Scientist: The target is a bacterial DUF3703 domain-containing protein: MNHDDGSTLTARILEELTLSDLLVESGDLNLAFHHLERAHVLGQASTYQHTRIHWRMLKIAVKQHSAREIWGQIIRIIGASTKTPFGIYPKGNTGRADVWFFKTMPIPEDLQKILAGK

The starting binder is a nanobody: QVQLVESGGGMVQPGGSLRLSCAASGFTSSSDDMSWVRRAPGKGPEWVSVIMDSSGSTSYADSVEGRFTISRDNAKNTLYLQMNSLKPEDTALYYCARLPSEGIFETDYWGQGTQVTVSS

In silico complex, binder last:
Amino acid sequence: MNHDDGSTLTARILEELTLSDLLVESGDLNLAFHHLERAHVLGQASTYQHTRIHWRMLKIAVKQHSAREIWGQIIRIIGASTKTPFGIYPKGNTGRADVWFFKTMPIPEDLQKILAGK
Amino acid sequence: QVQLVESGGGMVQPGGSLRLSCAASGFTSSSDDMSWVRRAPGKGPEWVSVIMDSSGSTSYADSVEGRFTISRDNAKNTLYLQMNSLKPEDTALYYCARLPSEGIFETDYWGQGTQVTVSS
Repeated sequence: MNHDDGSTLTARILEELTLSDLLVESGDLNLAFHHLERAHVLGQASTYQHTRIHWRMLKIAVKQHSAREIWGQIIRIIGASTKTPFGIYPKGNTGRADVWFFKTMPIPEDLQKILAGK
Repeated sequence: QVQLVESGGGMVQPGGSLRLSCAASGFTSSSDDMSWVRRAPGKGPEWVSVIMDSSGSTSYADSVEGRFTISRDNAKNTLYLQMNSLKPEDTALYYCARLPSEGIFETDYWGQGTQVTVSS
């Protein structure tokens, strides 16, 4: 059993991504998106993870036929790839299109524990 | 093409052990993160464990920590899950999943799953 702090955070992000993918396959698109919101909170400090998470959100938005979410995620992919390397990201933000791009939000308690253990 | 074939499931009494295998083809399993996920009847999926490509570091869900061990045999391109002290609540369809460690646009892959049933 290994609890390396960096590996633990990455593992929790991968947990959410895997669960999201399985839920997409079963047609549970809203719950799949919820797992991506959790992944976004955990991974927005990493340019790679932040951008990848928004790409997955975009794919779900296309399946949902939501023009607002599609457009919002395209903008957020650009923002994640250009701003995250400079540390410009709002902590706790879920990444949904109906949340203001720079809005900070309270981090859920279970995710606070993961982030504190990094 | 990427393929994942799970095996090793079956019926076992509470307290028993099983070892699940996941044969990978179409990619080198050591180059990607690999995971076990399970789905119990009538429930949503539950993540079980992950082993990471770069360090071999492992992580487990709280519900299985101390009882399950994930490992990988790179020579055989095979992922394992050793399950000890099995409980009825471990009854589920177990999937092996490949998680891309590279590429923003890469997709996950998983197999058809292997059934584990823990009952007397």

Where do they meet?

Colleague: Mainly along two helical stretches of the target, Thr10 to Ser26 and Tyr48 to Lys59. The binder's framework covers the leucine-rich first stretch, while CDR3 reaches across both. Numbering is sequential along each chain, not an antibody scheme. All structures and changes in binding here come from computation, not measurement.

Scientist: In CDR2, Met52 touches target Ser7, Thr10 and Ala11. What does M52I do?

Colleague: Predicted affinity is about the same, so the parent, the best design so far, stays. Isoleucine keeps Thr10 and Ala11, while binder Ser55 gains a hydrogen bond to Ser7, perhaps offsetting the lost packing.

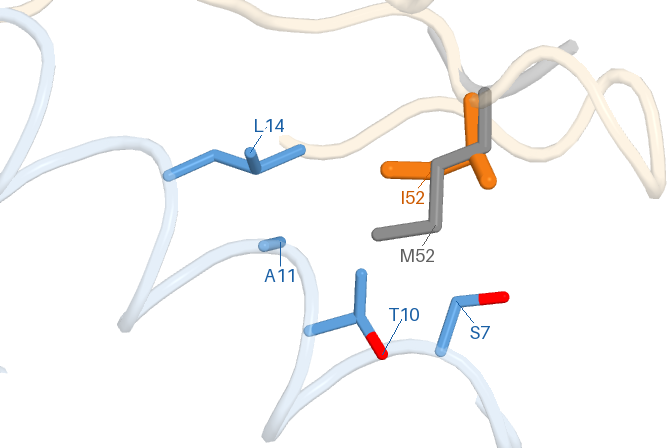
M52I near target Ser7, Thr10, Ala11 and Leu14, with the old side chain gray, the new orange and target residues blue. These views use one predicted model apiece and draw its polar contacts as dashes; the discussion ignores those that don't recur across predictions.

Scientist: In CDR3, Ile104 lies against target Tyr48, Thr51, Arg52 and Trp55. What about I104F?

Colleague: Predicted affinity hardly moves, and the mutation is not kept. The ring touches the first three but loses Trp55, so extra bulk apparently adds nothing.

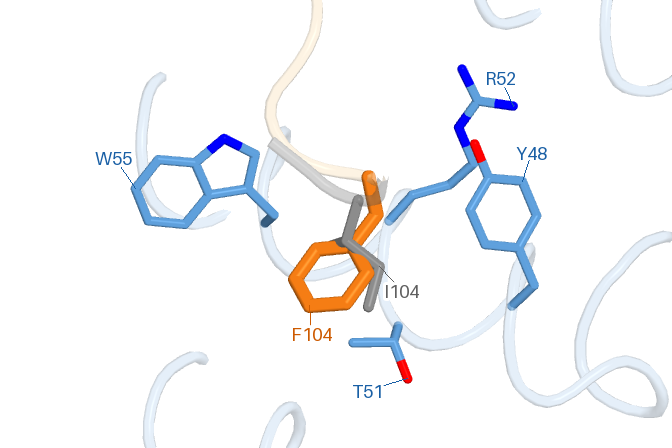
I104F beside target Tyr48, Thr51, Arg52 and Trp55.

Scientist: Asp108 in CDR3 forms a salt bridge with target Arg56 and sits against the like-charged Asp21. And D108M?

Colleague: Predicted affinity increases greatly, and this variant becomes the parent. Methionine packs against Thr18 and Asp21. Binder Ser101 and Glu106 gain backbone hydrogen bonds to target Tyr48 and Arg56, though binder Val37 and Leu99 lose some packing. In this setting, relieved repulsion and a resettled loop may outweigh the lost salt bridge.

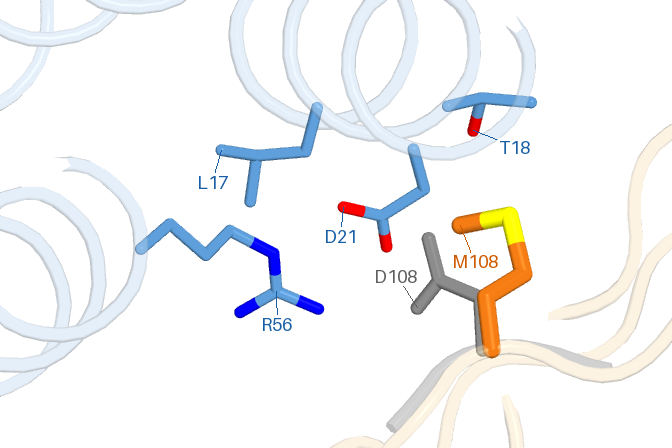
D108M among target Leu17, Thr18, Asp21 and Arg56.

Scientist: What happens with S101K, at the CDR3 serine now making a backbone hydrogen bond to target Tyr48?

Colleague: Predicted affinity decreases, so serine stays. Lysine keeps that bond, and the contacts do not explain the loss.

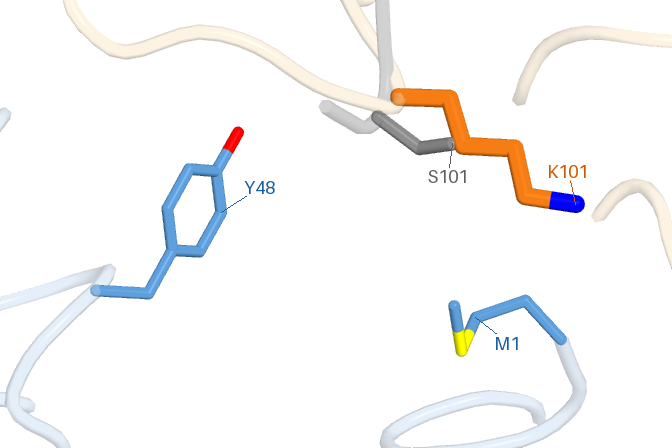
S101K near target Met1 and Tyr48.

Scientist: Binder Met52 now touches target Thr10 and Leu14, Ile104 touches Tyr48, Thr51 and Arg52, and Thr107 in CDR3 has no lasting partner. How does M52R+I104P+T107D fare?

Colleague: It increases predicted affinity and becomes the parent. Arg52 of the binder keeps only Thr10, Pro104 keeps isoleucine's partners, and Asp107 forms a salt bridge with target Lys59. Binder Phe105 also gains Thr51. The charge pair and a proline-stiffened loop could both help, but this variant cannot separate the mutations.

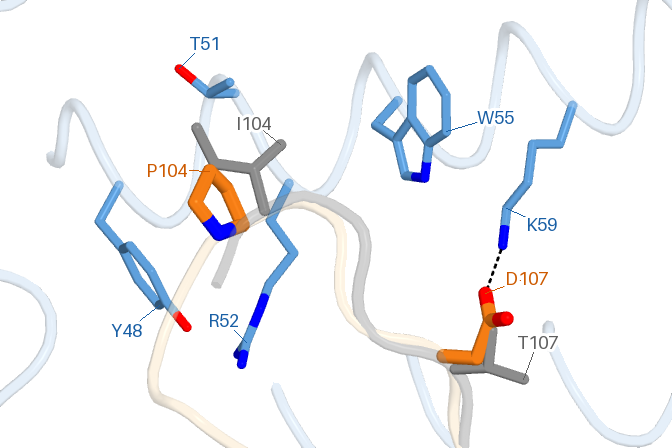
I104P+T107D with target Tyr48, Thr51, Arg52, Trp55 and Lys59.

Scientist: Binder Ser101 and Gly103 make backbone hydrogen bonds to target Tyr48, and Met108 rests on Thr18 and Asp21. What of S101M+G103L+M108N?

Colleague: Predicted affinity decreases sharply, and the parent stays. The binder can no longer be placed reliably, so there are no new contacts to interpret and no single mutation to blame.

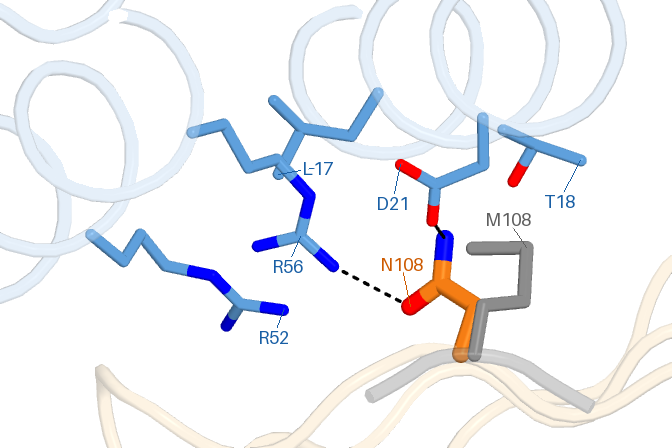
M108N near target Leu17, Thr18, Asp21, Arg52 and Arg56.

Scientist: And G103N alone, at that same glycine bonded to Tyr48?

Colleague: Predicted affinity is essentially unchanged, so glycine remains. The backbone bond survives, probably because it needs no particular side chain. Elsewhere, gains and losses seem to balance: binder Met108 reaches target Leu17, for example, while binder Val37 leaves Leu22.

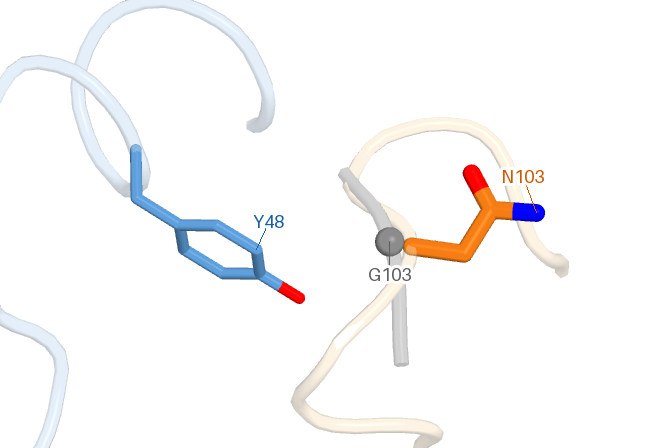
G103N beside target Tyr48.

Scientist: Binder Arg52 touches target Thr10. Pro100 grazes target Tyr48 and Arg52, and Pro104 packs against both plus Thr51. What does R52T+P100N+P104L do?

Colleague: There is a large decrease in predicted affinity, and the variant is dropped. No dependable bound arrangement emerges. Removing both prolines might loosen CDR3, but their share is not isolated.

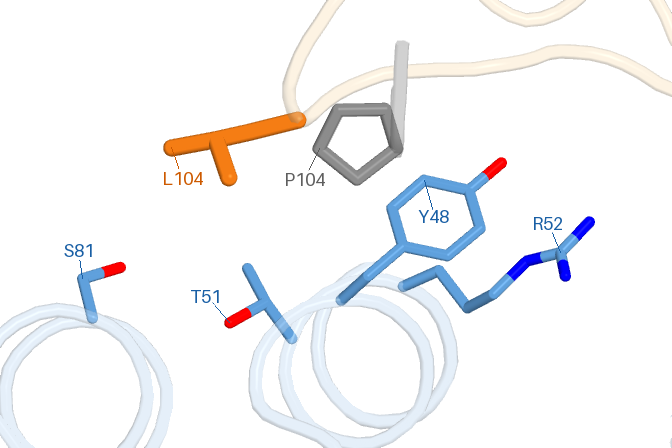
P104L near target Tyr48, Thr51, Arg52 and Ser81.

Scientist: Back to binder Met108, on target Thr18 and Asp21. What about M108I?

Colleague: Predicted affinity increases, making this the parent. Isoleucine keeps both partners and adds Leu17 and Arg56. Binder Leu99 packs against target Leu14 and Thr18, and framework Arg39 bonds to the backbone of Leu22, although binder Ser101 loses its bond and Trp110 leaves target Glu25. The compact, branched side chain may fit better between the helices.

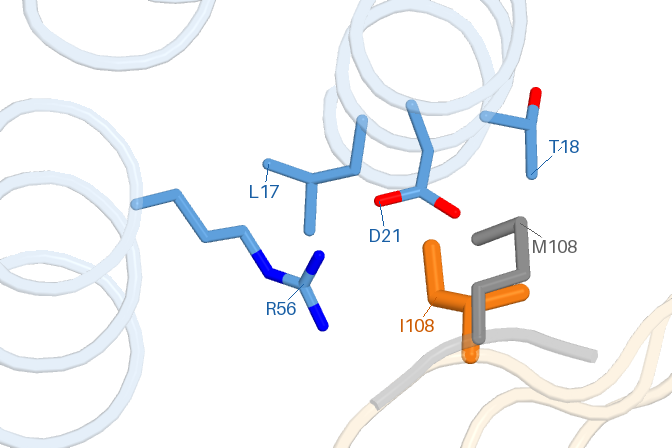
M108I among target Leu17, Thr18, Asp21 and Arg56.

Scientist: With Leu99 of CDR3 lying on target Leu14 and Thr18, what follows from L99G?

Colleague: A steep decrease in predicted affinity, so leucine stays. Glycine only brushes Leu14, binder Val50 leaves target Ala11, and binder Arg39 and Pro100 lose hydrogen bonds. Removing the side chain probably leaves a gap in the hydrophobic packing and loosens the loop.

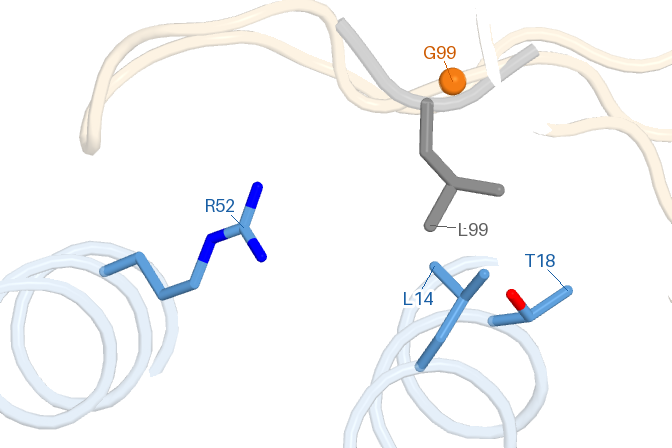
L99G near target Leu14, Thr18 and Arg52.

Scientist: Binder Asp107 pairs with target Lys59. How about D107R?

Colleague: Predicted affinity decreases greatly, and aspartate is retained. The salt bridge is gone, and arginine only skims target Asp21, Arg56 and Lys59, while neighboring Ile108 loses Arg56. A positive charge likely sits poorly beside those basic residues.

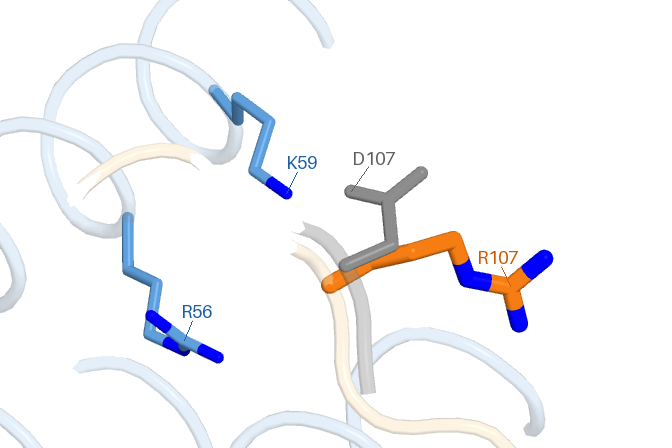
D107R beside target Arg56 and Lys59.

Scientist: Binder Ile108 touches target Leu17, Thr18, Asp21 and Arg56. What does I108L do?

Colleague: It decreases predicted affinity sharply, so the parent stands. Leucine holds only Thr18 and Asp21, and binder Leu99 and Trp110 both lose Thr18. The two side chains are isomers, which suggests that the position of the branch matters, beyond hydrophobicity.

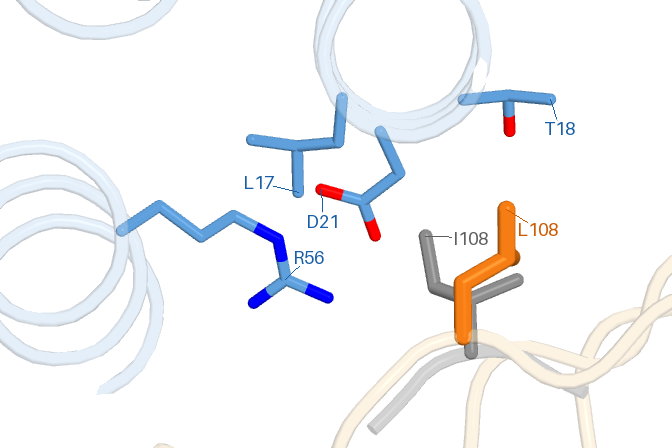
I108L among target Leu17, Thr18, Asp21 and Arg56.

Scientist: Binder Ser101 now just grazes target Tyr48. And S101T?

Colleague: Predicted affinity holds level, and serine is kept. Threonine brushes target Asp4 and Tyr48, and binder Arg39 loses its bond to Leu22. The added methyl seems to find little to pack against.

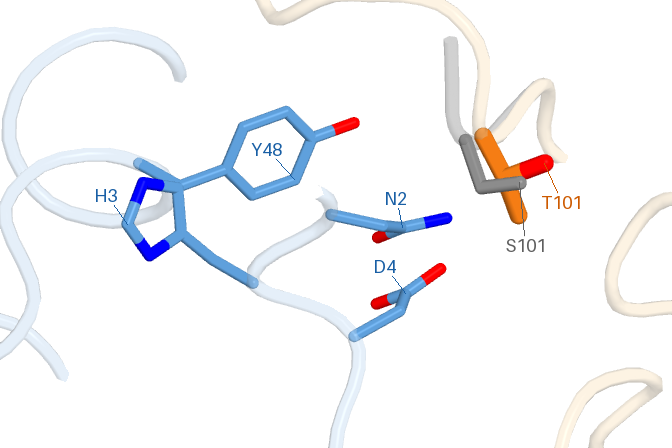
S101T near target Asn2, His3, Asp4 and Tyr48.

Scientist: Val50 in CDR2 sits against target Ala11. What about V50Y?

Colleague: Predicted affinity decreases by a wide margin, so valine stays. Tyrosine touches both Ala11 and Leu14, so the contacts alone do not explain it. The large ring may crowd the helix.

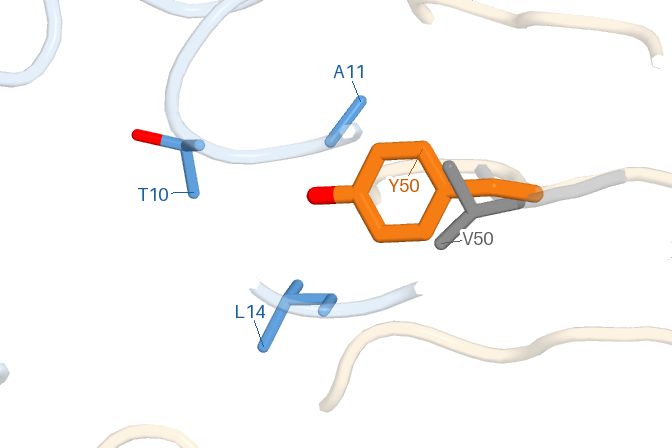
V50Y beside target Thr10, Ala11 and Leu14.

Scientist: In CDR3, Glu102 skims target Tyr48, Pro104 touches Tyr48, Thr51 and Arg52, and Phe105 contacts Thr51 and Trp55, with a backbone hydrogen bond to the latter. How does E102W+P104E+F105Y fare?

Colleague: The decrease in predicted affinity is large, and none is kept. The binder's placement becomes uncertain. Burying a charge at 104 could be costly, but the other mutations may contribute.

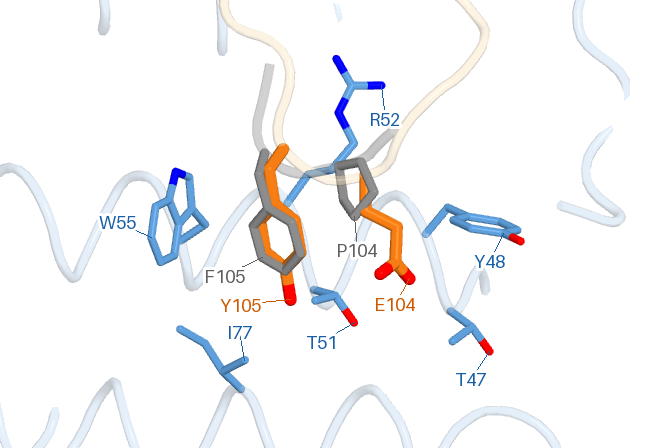
P104E+F105Y with target Tyr48, Thr51, Arg52 and Trp55.

Scientist: Ser35 in CDR1 lightly touches target Thr18, Pro104 has those same partners, and Ile108 contacts Leu17, Thr18, Asp21 and Arg56. What of S35N+P104F+I108K?

Colleague: Predicted affinity decreases steeply, leaving the parent in place, and no trustworthy complex emerges. Phenylalanine at 104 is neutral in the starting design, which hints at the other mutations, but here it replaces proline, so the cause stays open.

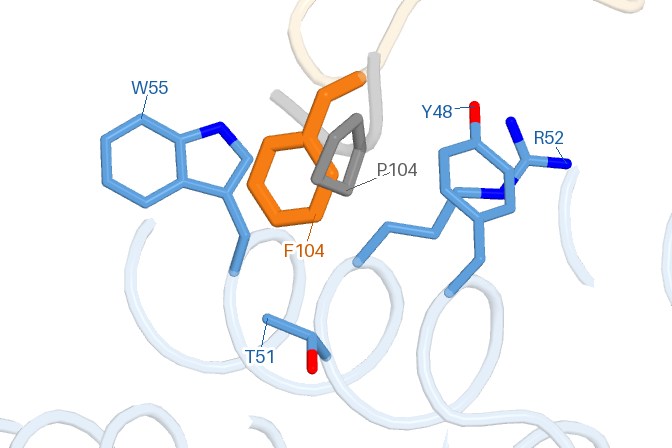
P104F beside target Tyr48, Thr51, Arg52 and Trp55.

Scientist: And I108D alone, at that isoleucine between target Leu17, Thr18, Asp21 and Arg56?

Colleague: Predicted affinity is about the same, and isoleucine stays. Aspartate regains the Arg56 salt bridge while again sitting against Asp21. Given the earlier gains at this position, that is surprising, and the contacts do not resolve it. The mutations acquired since at 52, 104 and 107 may change what 108 tolerates.

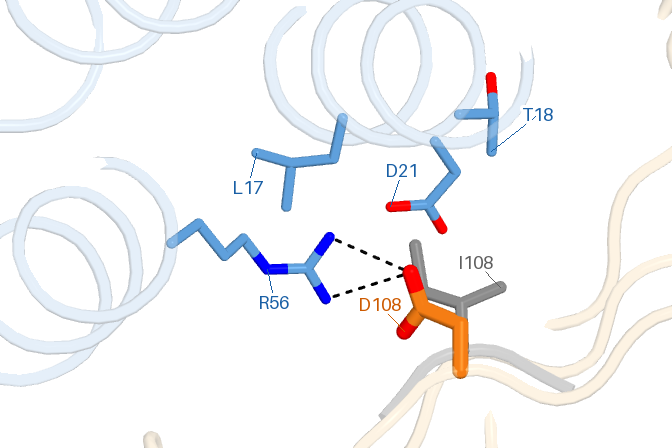
I108D among target Leu17, Thr18, Asp21 and Arg56.

Scientist: Ser54 in CDR2 has no persistent target contact. What does S54A do?

Colleague: It leaves predicted affinity much as it is and is not kept. Alanine finds no partner either, presumably because the position lies outside the interface.

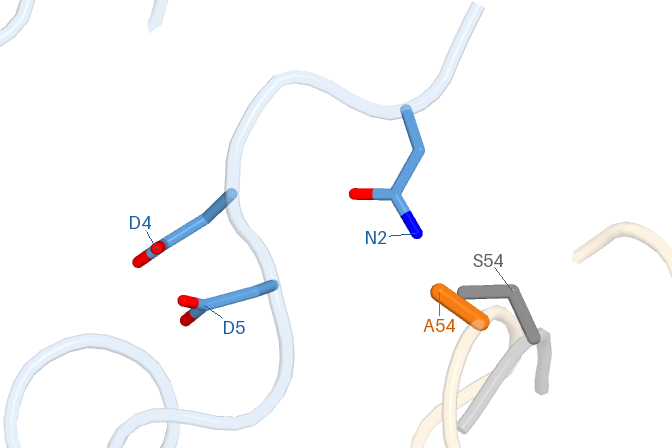
S54A with target Asn2, Asp4 and Asp5.

Scientist: Which design comes out best?

Colleague: The one carrying M52R+I104P+T107D+D108I, with a confidently modelled interface and predicted affinity far above the start: QVQLVESGGGMVQPGGSLRLSCAASGFTSSSDDMSWVRRAPGKGPEWVSVIRDSSGSTSYADSVEGRFTISRDNAKNTLYLQMNSLKPEDTALYYCARLPSEGPFEDIYWGQGTQVTVSS

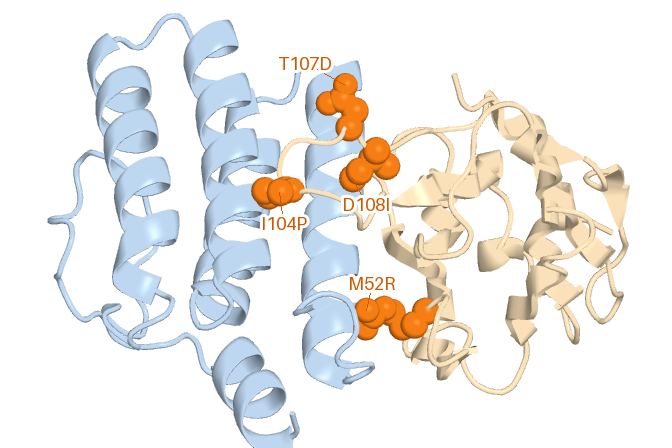
The final complex, target pale blue and binder pale orange, with side chains that differ from the start as orange spheres.

Scientist: So what does this target want from a binder?

Colleague: The predictions favor a largely hydrophobic cover for its first helix: framework Pro45, Trp47 and Trp110 around target Leu19 and Leu22, a small residue such as Val50 at Ala11, and Leu99 over Leu14 and Thr18. On the other helix, they favor CDR3 backbone hydrogen bonds, nonpolar Pro104 and Phe105 along target Tyr48 to Trp55, and an acid at 107 facing Lys59. At 108, isoleucine beats methionine, though aspartate does about as well in the final loop.

They disfavor glycine at binder position 99, tyrosine at 50, positive charge at 101 or 107, and leucine at 108. Changing several CDR3 residues together is also risky: one such variant increases predicted affinity, while the others decrease it greatly.